# Shaping a nanobody against a gammaproteobacterial transferase

The target is a transferase from Gammaproteobacteria, or possibly one domain of it. Its site consists of strands rich in isoleucine and valine, bordered by loops of glycines, polar residues and charged residues.

Target sequence: MRGFVNFLIRKIKKDPDYKLDEDISLIALLEILFRRFFALLNGVFRQLLLLRKPGFWFISRGVSLLASSKLEVNGVVTIGKNVTLDAMSKNGIRLGSNITIPDNCFFRCTGVISDIGEGLIVGDNTGFGHNNFINAQGGVVIGCDVIIGPYVNILAENHNFGDSTIPIRKQGVTRKGIIIESDVWIGAGVSILDGVKIGKGTVIGAGSIVTKSIPEYSIALGNPCKVIKSRK

Starting nanobody: EVQLVESGGGLVQPGRSLTLSCAASGFTVSDYRMGWYRQAPGKQRELVAAILGDLAFYADSVKGRFTISRDNAKNSIYLQMNSLRPEDTALYYCARFGGGFLSDDIDVWGQGTQVTVSS

The two are predicted to dock like this:
């Protein structure tokens, strides 16, 4: 059984050196394969309901796809349990290939119905963490090969508060957008605020609050997040 | 004052390569979605490539042959055009996207640089 599964995965992934961890029991392996199979069937079913040619969408239960006609995926996607993808925006949600969106992620493009958001673009091979939240009203662009830890918040909208003589709720919002370039690692529990650009190859330490843009190839952490050294 | 100045166009034989450059002034290119458009004789202006952050997007007709890039130190974007074909003959424009962060609206155009692919 293990030999056959190793053979199949090597062929599918085109990775001749792939080997299952020998500590995985046969029963656990069968359970994993069974779940993947039904997620693929659910993905096929949901795509057919959208009148589209089925791709390799592995969709777990409890997934909400809002404004799904504006959801584009250029390849393989894996979507965990209780994920919400709200693509109601000018530009929808556009995903590359080999994207993983684990359990309890909430990607929101709708702001208010009278002023919908800009949307979300994600490059290839990017992995999200559990319970990630994205507010993409101002637009969020995430590059390729990005690693995002659990409980990360990406908040592309900011309330204005400069006039202390009127309520904040009456001062409107700013929507500058957020860019996370390729090959970035974002630690668990990070919050990224509107207008931030995180440069290529940067590492953001867990629990950081990123209020200003971070140059490429940086190691940065803290609240507020600050560069502590260069990777170069 | 916001300006885009293209260069690098010219006459080239089919199968050869050209690199177009677009120097920006009055703003930082890395803060905007930037693109290359082209207009062939008798046709509408069309998007060729766009870049936002380090993500690049291409028209189907140029995928695999053209590469858009950005040099933040020179505040410039480039279009590397390989395996040029006669149908690539056009006036090429550098453009800055305006409006919303992901909007397709253009708020700044360059003057254009001519690319002619002919034997």
């Amino acid at each position: 059984m293990r030999g056959f599964v190793n053979f199949l995965i090597r062929k599918i992934k085109k990775d001749p050196d792939y080997k299952l961890d020998e500590d995985i029991s046969l029963i656990a392996l069968l359970e994993i394969l069974f779940r993947r199979f039904f997620a693929l069937l659910n993905g096929v079913f949901r795509q057919l309901l959208l009148l589209r040619k089925p791709g390799f969408w592995f969709i777990s239960r409890g997934v909400s796809l809002l404004a799904s006609s504006k959801l584009e995926v250029n390849g393989v996607v894996t979507i965990g349990k209780n994920v919400t993808l709200d693509a109601m925006s000018k530009n929808g949600i556009r995903l590359g290939s080999n994207i993983t969106i684990p359990d309890n992620c909430f990607f929101r493009c709708t702001g208010v119905i009278s002023d919908i958001g800009e949307g979300l673009i994600v490059g290839d091979n990017t992995g999200f963490g559990h319970n990630n939240f994205i507010n993409a009203q101002g637009g969020v662009v995430i590059g390729c090969d990005v690693i995002i830890g659990p409980y990360v918040n990406i908040l592309a909208e900011n309330h204005n508060f400069g006039d202390s003589t009127i309520p904040i709720r009456k001062q409107g919002v700013t929507r500058k957008g957020i860019i996370i370039e390729s090959d970035v690692w974002i630690g668990a529990g990070v919050s990224i605020l509107d207008g931030v650009k995180i440069g290529k190859g940067t590492v953001i330490g867990a629990g950081s609050i990123v209020t200003k843009s971070i140059p490429e190839y940086s190691i940065a952490l803290g609240n507020p997040c600050k560069v502590i050294k260069s990777r170069k | 004052e916001v300006q885009l100045v293209e260069s690098g166009g010219g006459l080239v034989q089919p199968g050869r390569s050209l690199t177009l450059s677009c120097a920006a002034s009055g703003f930082t290119v890395s803060d905007y979605r930037m693109g290359w458009y082209r207009q062939a004789p008798g046709k509408q202006r069309e998007l060729v490539a766009a870049i936002l952050g380090d993500l690049a997007f291409y028209a189907d007709s140029v995928k695999g042959r053209f590469t858009i890039s950005r040099d933040n130190a020179k505040n410039s974007i480039y279009l590397q055009m390989n395996s040029l074909r006669p149908e690539d003959t056009a006036l090429y424009y550098c453009a800055r996207f305006g409006g919303g962060f992901l909007s397709d609206d253009i708020d700044v155009w360059g003057q254009g640089t001519q690319v002619t692919v002919s034997s």

Numbering is sequential along each chain, with no antibody scheme. All structures and binding changes here are computed predictions, not measurements.

Initially, the binder's CDR1 reaches target Lys197 through Ser30. In CDR2, Leu52, Leu55 and Phe57 cover the strands, while Asp54 hydrogen-bonds to target Ser182. CDR3 supplies Phe101 and Leu102, and framework Arg70 forms a salt bridge with target Glu181.

## F101V

How would you characterise the impact of F101V on the bound state? Its predicted stability is about the same. Binder Phe101 lies against target Gly138, Gly139 and Gly177 through Ile179. The smaller valine gives up Gly138 and Ile178 but gains a backbone hydrogen bond with target Lys176, perhaps an even trade. The starting design remains the running best.

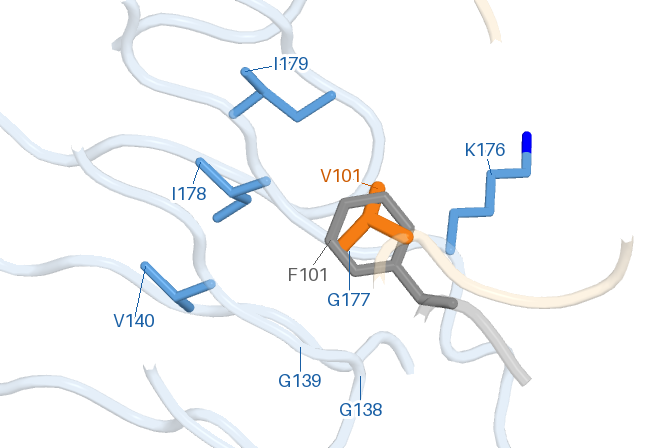
F101V beside target Gly139, Lys176 and Ile179, with the old side chain gray, the new one orange and target residues blue. Here and below, any dashes link polar atoms that lie close in one sampled model; the text goes by what most predictions agree on, which may be fewer bonds.

## S30D, G100S and F101Y

If the S30D, G100S, F101Y variant were made, would it lose grip on the target? No, its modelled grip stays much the same. Binder Asp30 adds a salt bridge to target Lys197, and Ser100 and Tyr101 both engage target Lys176. Losses elsewhere, including binder Arg70's salt bridge, may offset these gains. None is kept.

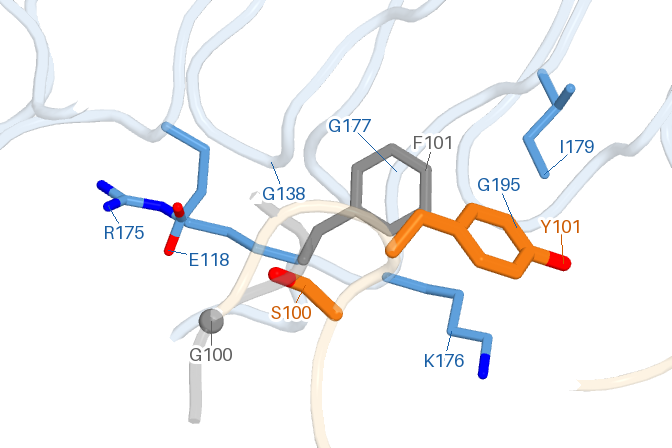
F101Y and G100S near target Glu118, Lys176 and Ile179.

## G99S, F101Y and S103D

Do G99S, F101Y and S103D give better affinity than the running best has? No, predicted affinity is poorer. The variant cannot be placed reliably, so contacts offer no explanation. Binder Ser103 sat at the edge of target Glu118, where aspartate might be repelled, but no substitution is isolated.

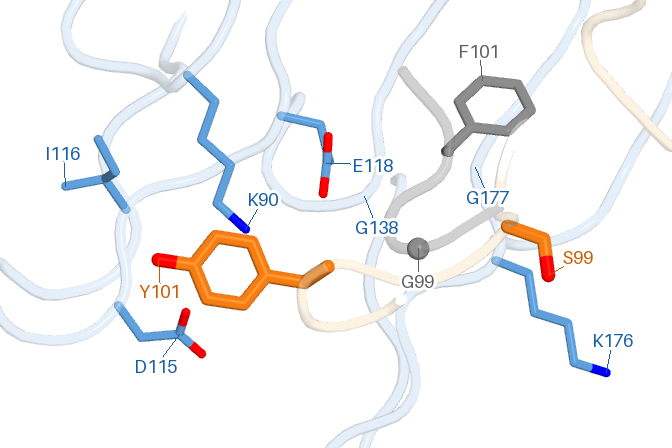
F101Y and G99S laid onto the earlier pose, near target Glu118, Gly138 and Lys176.

## S30Y and F101V

What's the verdict on S30Y with F101V? Favourable: predicted binding improves. Binder Ser30 offered only a backbone hydrogen bond to target Lys197. Tyrosine keeps it, rests against that lysine and hydrogen-bonds to target Glu181. Since F101V alone was neutral, tyrosine's longer reach probably supplies the gain, at least alongside valine. Both are carried forward.

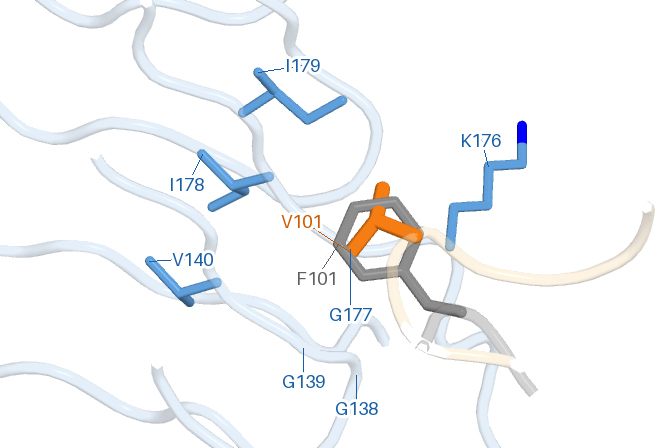
F101V among target Gly139, Gly177 and Ile179.

## L52V

If L52V were made, would you call the result a stronger or weaker binder? Stronger, by prediction. Leucine and valine both touch target Val141, but now binder Leu55 regains a contact with it that the previous variant lost. The shorter side chain may let CDR2 settle better on this hydrophobic strand. L52V joins the running best.

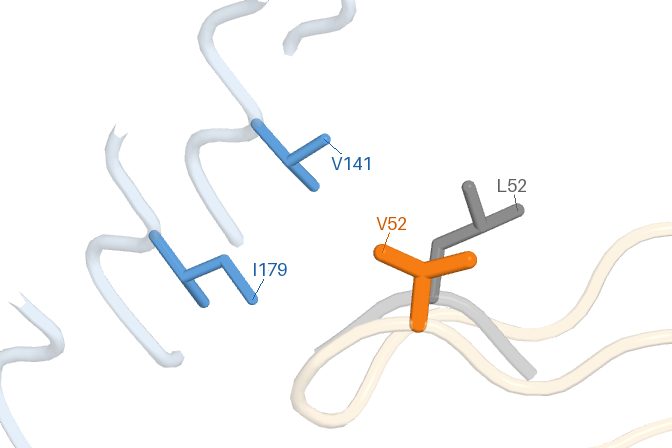
L52V beside target Val141 and Ile179.

## L55T

What happens to binding in the L55T variant? It is expected to stay put. Threonine keeps target Val141 but loses leucine's contacts with target Gly123 and Gly143. In possible compensation, binder Val52 reaches target Ile179, and binder Asp54 gains a backbone hydrogen bond to target Glu181. The running best is unchanged.

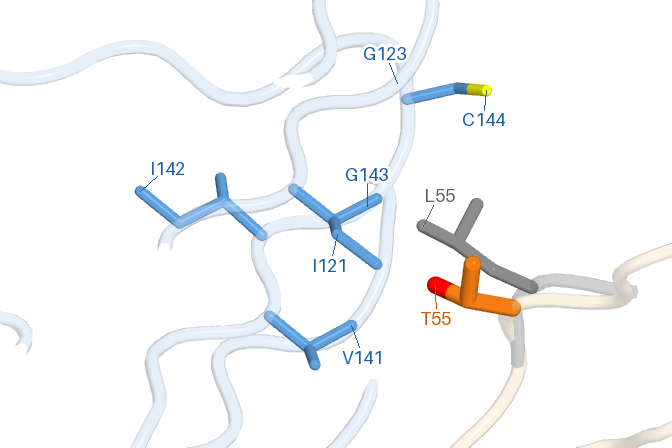
L55T near target Gly123, Val141 and Gly143.

## Y30D, V101Y and L102Y

How do Y30D, V101Y and L102Y affect the bound state? It is predicted to be greatly destabilised, and no dependable pose emerges. The binder loses Tyr30's ring, and a tyrosine may be too bulky for Leu102's place against target Ile121 and Val141. These effects cannot be separated.

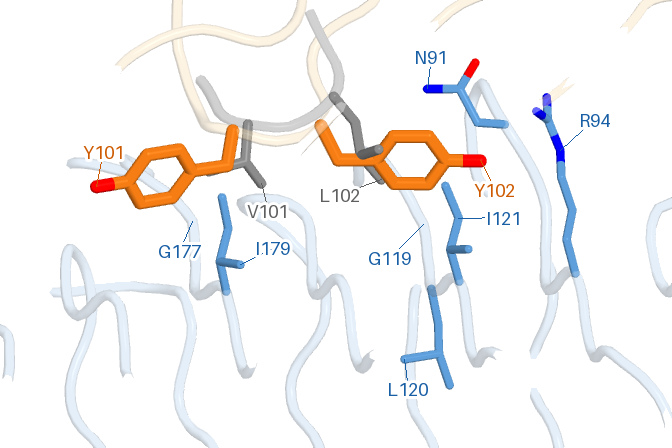
L102Y and V101Y with target Asn91, Ile121 and Ile179.

## G53H and D54K

Would a variant with G53H and D54K lose grip? Yes, its modelled grip loosens sharply, and its position becomes uncertain. Binder Asp54 sits near target Glu181, so reversing its charge looks attractive. However, that removes the carboxylate that bonds to target Ser182, while histidine may crowd the CDR2 turn.

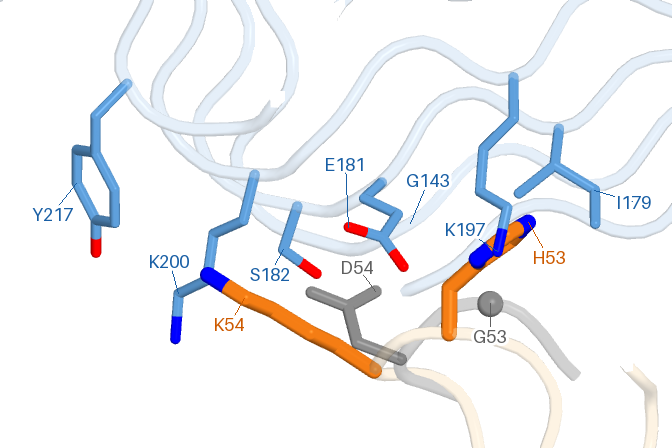
D54K and G53H superimposed on the earlier pose, near target Glu181 and Ser182.

## Y30S, D54E and L102Y

Do Y30S, D54E and L102Y improve on the running best's affinity? No, computed affinity is far poorer. The replaced binder residues held target Lys197, Ser182 and the patch around Ile121, respectively. Disturbing every CDR at once may be too much, though without a trustworthy pose the cause remains open.

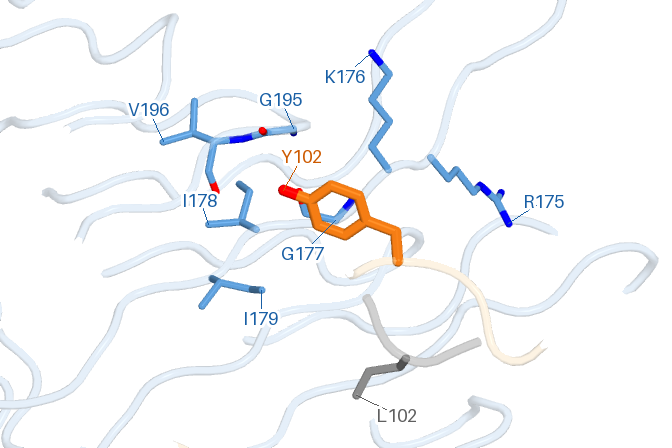
L102Y laid onto the earlier pose, with target Lys176, Gly177 and Ile179.

## G53N, D54H and L102Q

What's the verdict on G53N, D54H and L102Q? Unfavourable, with much weaker predicted binding and no settled pose. The binder gives up the aspartate facing target Ser182 and puts a polar amide where leucine covered target Ile121. Either change could hurt, as could losing the flexible glycine.

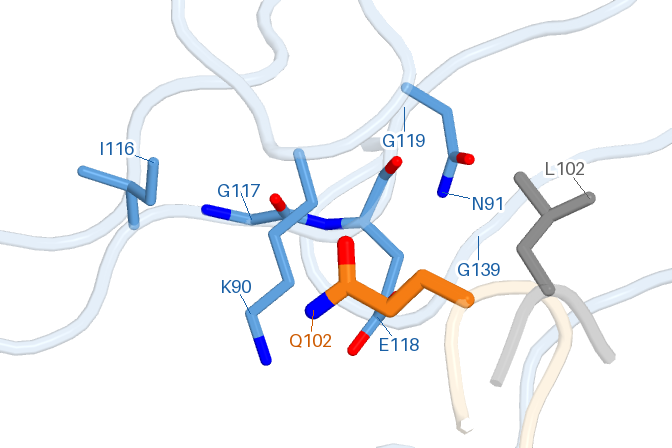
L102Q placed on the earlier pose, near target Asn91, Glu118 and Gly119.

## L102E

Would L102E make a stronger or weaker binder? Far weaker, the prediction says. Binder Leu102 nestles among target Asn91, Glu118, Gly119, Ile121, Gly139 and Val141, whereas glutamate merely grazes Glu118. Backbone hydrogen bonds from binder Tyr30 and Val101 also vanish. A carboxylate is probably costly to bury on a hydrophobic patch beside another acid.

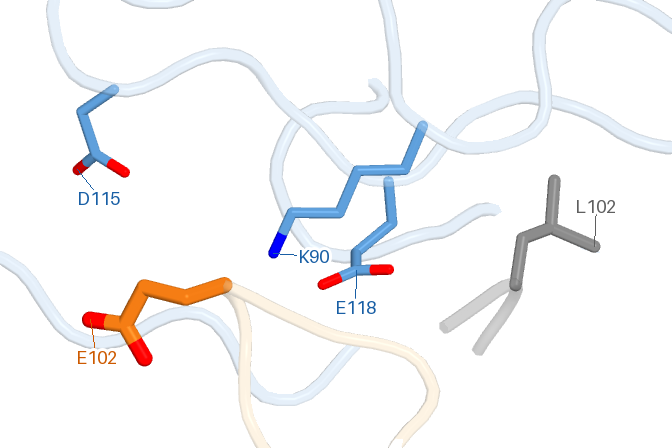
L102E, with the old binder laid onto the new pose, near target Lys90, Asp115 and Glu118.

## D54N and V101Y

What happens to binding with D54N and V101Y? It is expected to fall steeply. Binder Asn54 still touches target Glu181 but loses the hydrogen bonds to Ser182. Binder Tyr101 keeps the backbone bond to target Lys176, and tyrosine was tolerated there in an earlier combination. D54N is therefore the likelier cause, though it is not isolated.

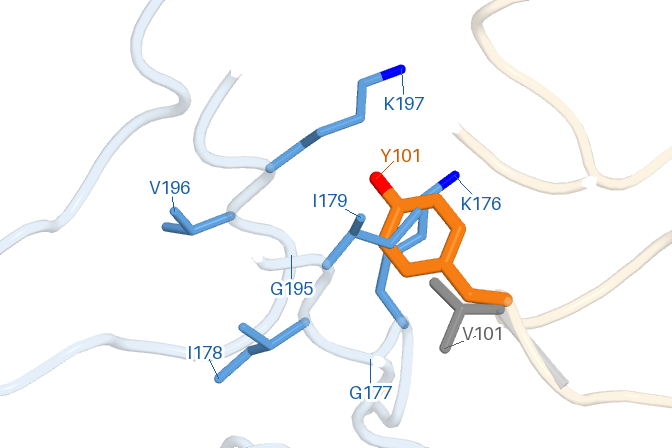
V101Y beside target Lys176, Ile178 and Ile179.

## L102N

How would you characterise the impact of L102N on the bound state? The modelled complex is destabilised. Asparagine hydrogen-bonds to the backbone of target Gly119 and still touches Ile121, but no longer covers Gly139 or Val141. Binder Tyr30 and Val101 again lose their backbone bonds. New polar contacts apparently cannot replace leucine's hydrophobic fit.

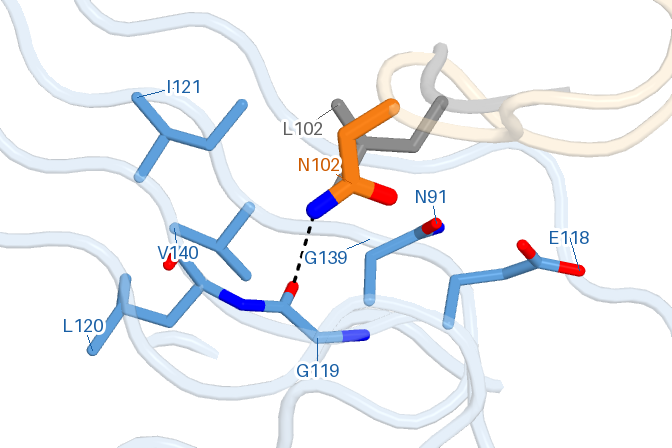
L102N among target Asn91, Gly119 and Ile121.

## G53T and S103K

Would G53T with S103K cost the binder grip? Yes, its predicted grip loosens. Binder Thr53 and Lys103 lean on target Glu181 and Glu118, which their predecessors only brushed. However, binder Asp54 loses its packing and its bond to the backbone of target Ser182, suggesting that a side chain at 53 displaces its neighbour.

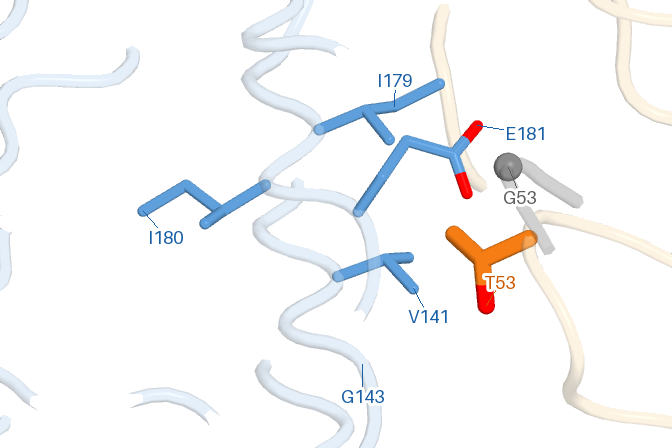
G53T near target Ile179 and Glu181.

## R33K, L55T and D105R

Do R33K, L55T and D105R give better affinity than the running best has? Yes, predicted affinity is better, and all three are kept. The contact changes repeat those of L55T alone, which was neutral. That points to R33K, D105R or the combination, but neither binder position 33 nor 105 steadily touches the target, before or after. The contacts leave this gain unexplained.

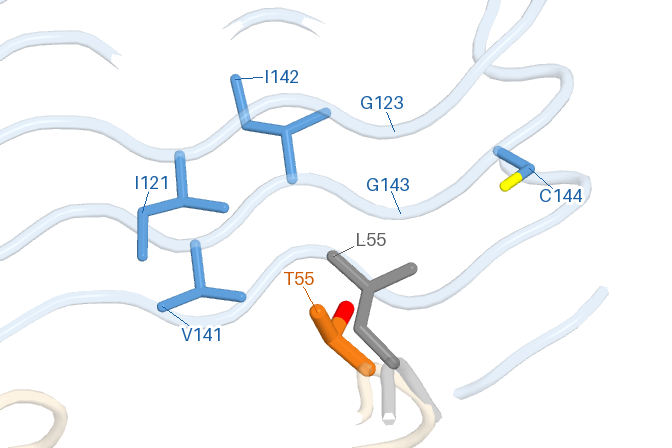
L55T beside target Ile121, Val141 and Gly143.

## D54E and T55L

What's the verdict on D54E with T55L? Unfavourable, with far weaker computed binding. Binder Glu54 keeps the hydrogen bonds to target Ser182 but no longer sits snugly against it, while binder Leu55, like threonine, touches target Val141. Contacts with target Ile179 and Asn91 also disappear. Leucine and threonine were interchangeable earlier, so glutamate's extra length is the more plausible cause.

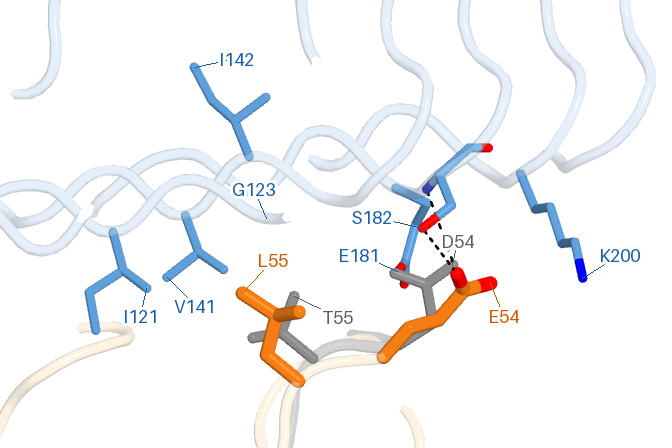
D54E and T55L near target Val141, Glu181 and Ser182.

## What this target wants from a binder

The overall best carries S30Y, R33K, L52V, L55T, F101V and D105R. It is predicted to bind far better than the start, with moderate confidence in its interface.

Final nanobody: EVQLVESGGGLVQPGRSLTLSCAASGFTVYDYKMGWYRQAPGKQRELVAAIVGDTAFYADSVKGRFTISRDNAKNSIYLQMNSLRPEDTALYYCARFGGGVLSDRIDVWGQGTQVTVSS

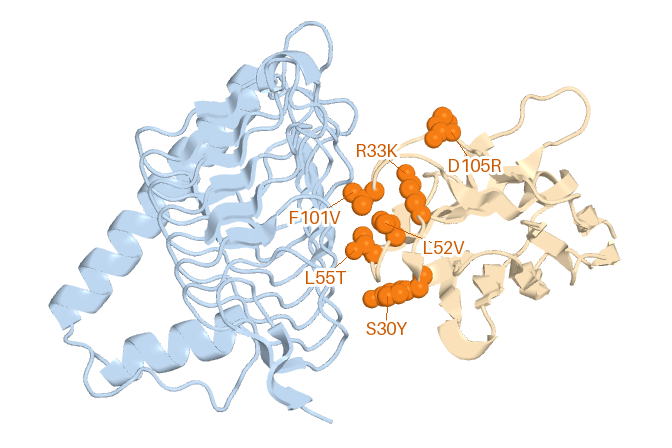
The final complex, with the target pale blue, the binder pale orange and side chains that differ from the start as orange spheres.

The predictions favor leucine at binder position 102, covering target Ile121 and Val141, and aspartate at 54, bonding to target Ser182 despite the nearby Glu181. They also favor tyrosine at 30, spanning target Glu181 and Lys197. Binder Val52 and Phe57 cover the hydrophobic strands, and Val101 pairs its backbone with target Lys176. Binder positions 55 and 101 tolerate some variation, while Lys33 and Arg105 accompany a gain of unclear origin.

The clearest thing to avoid is an acidic or polar replacement for binder Leu102. Every variant that replaces binder Gly53 or Asp54 is also predicted to bind more weakly, although those substitutions always come with others.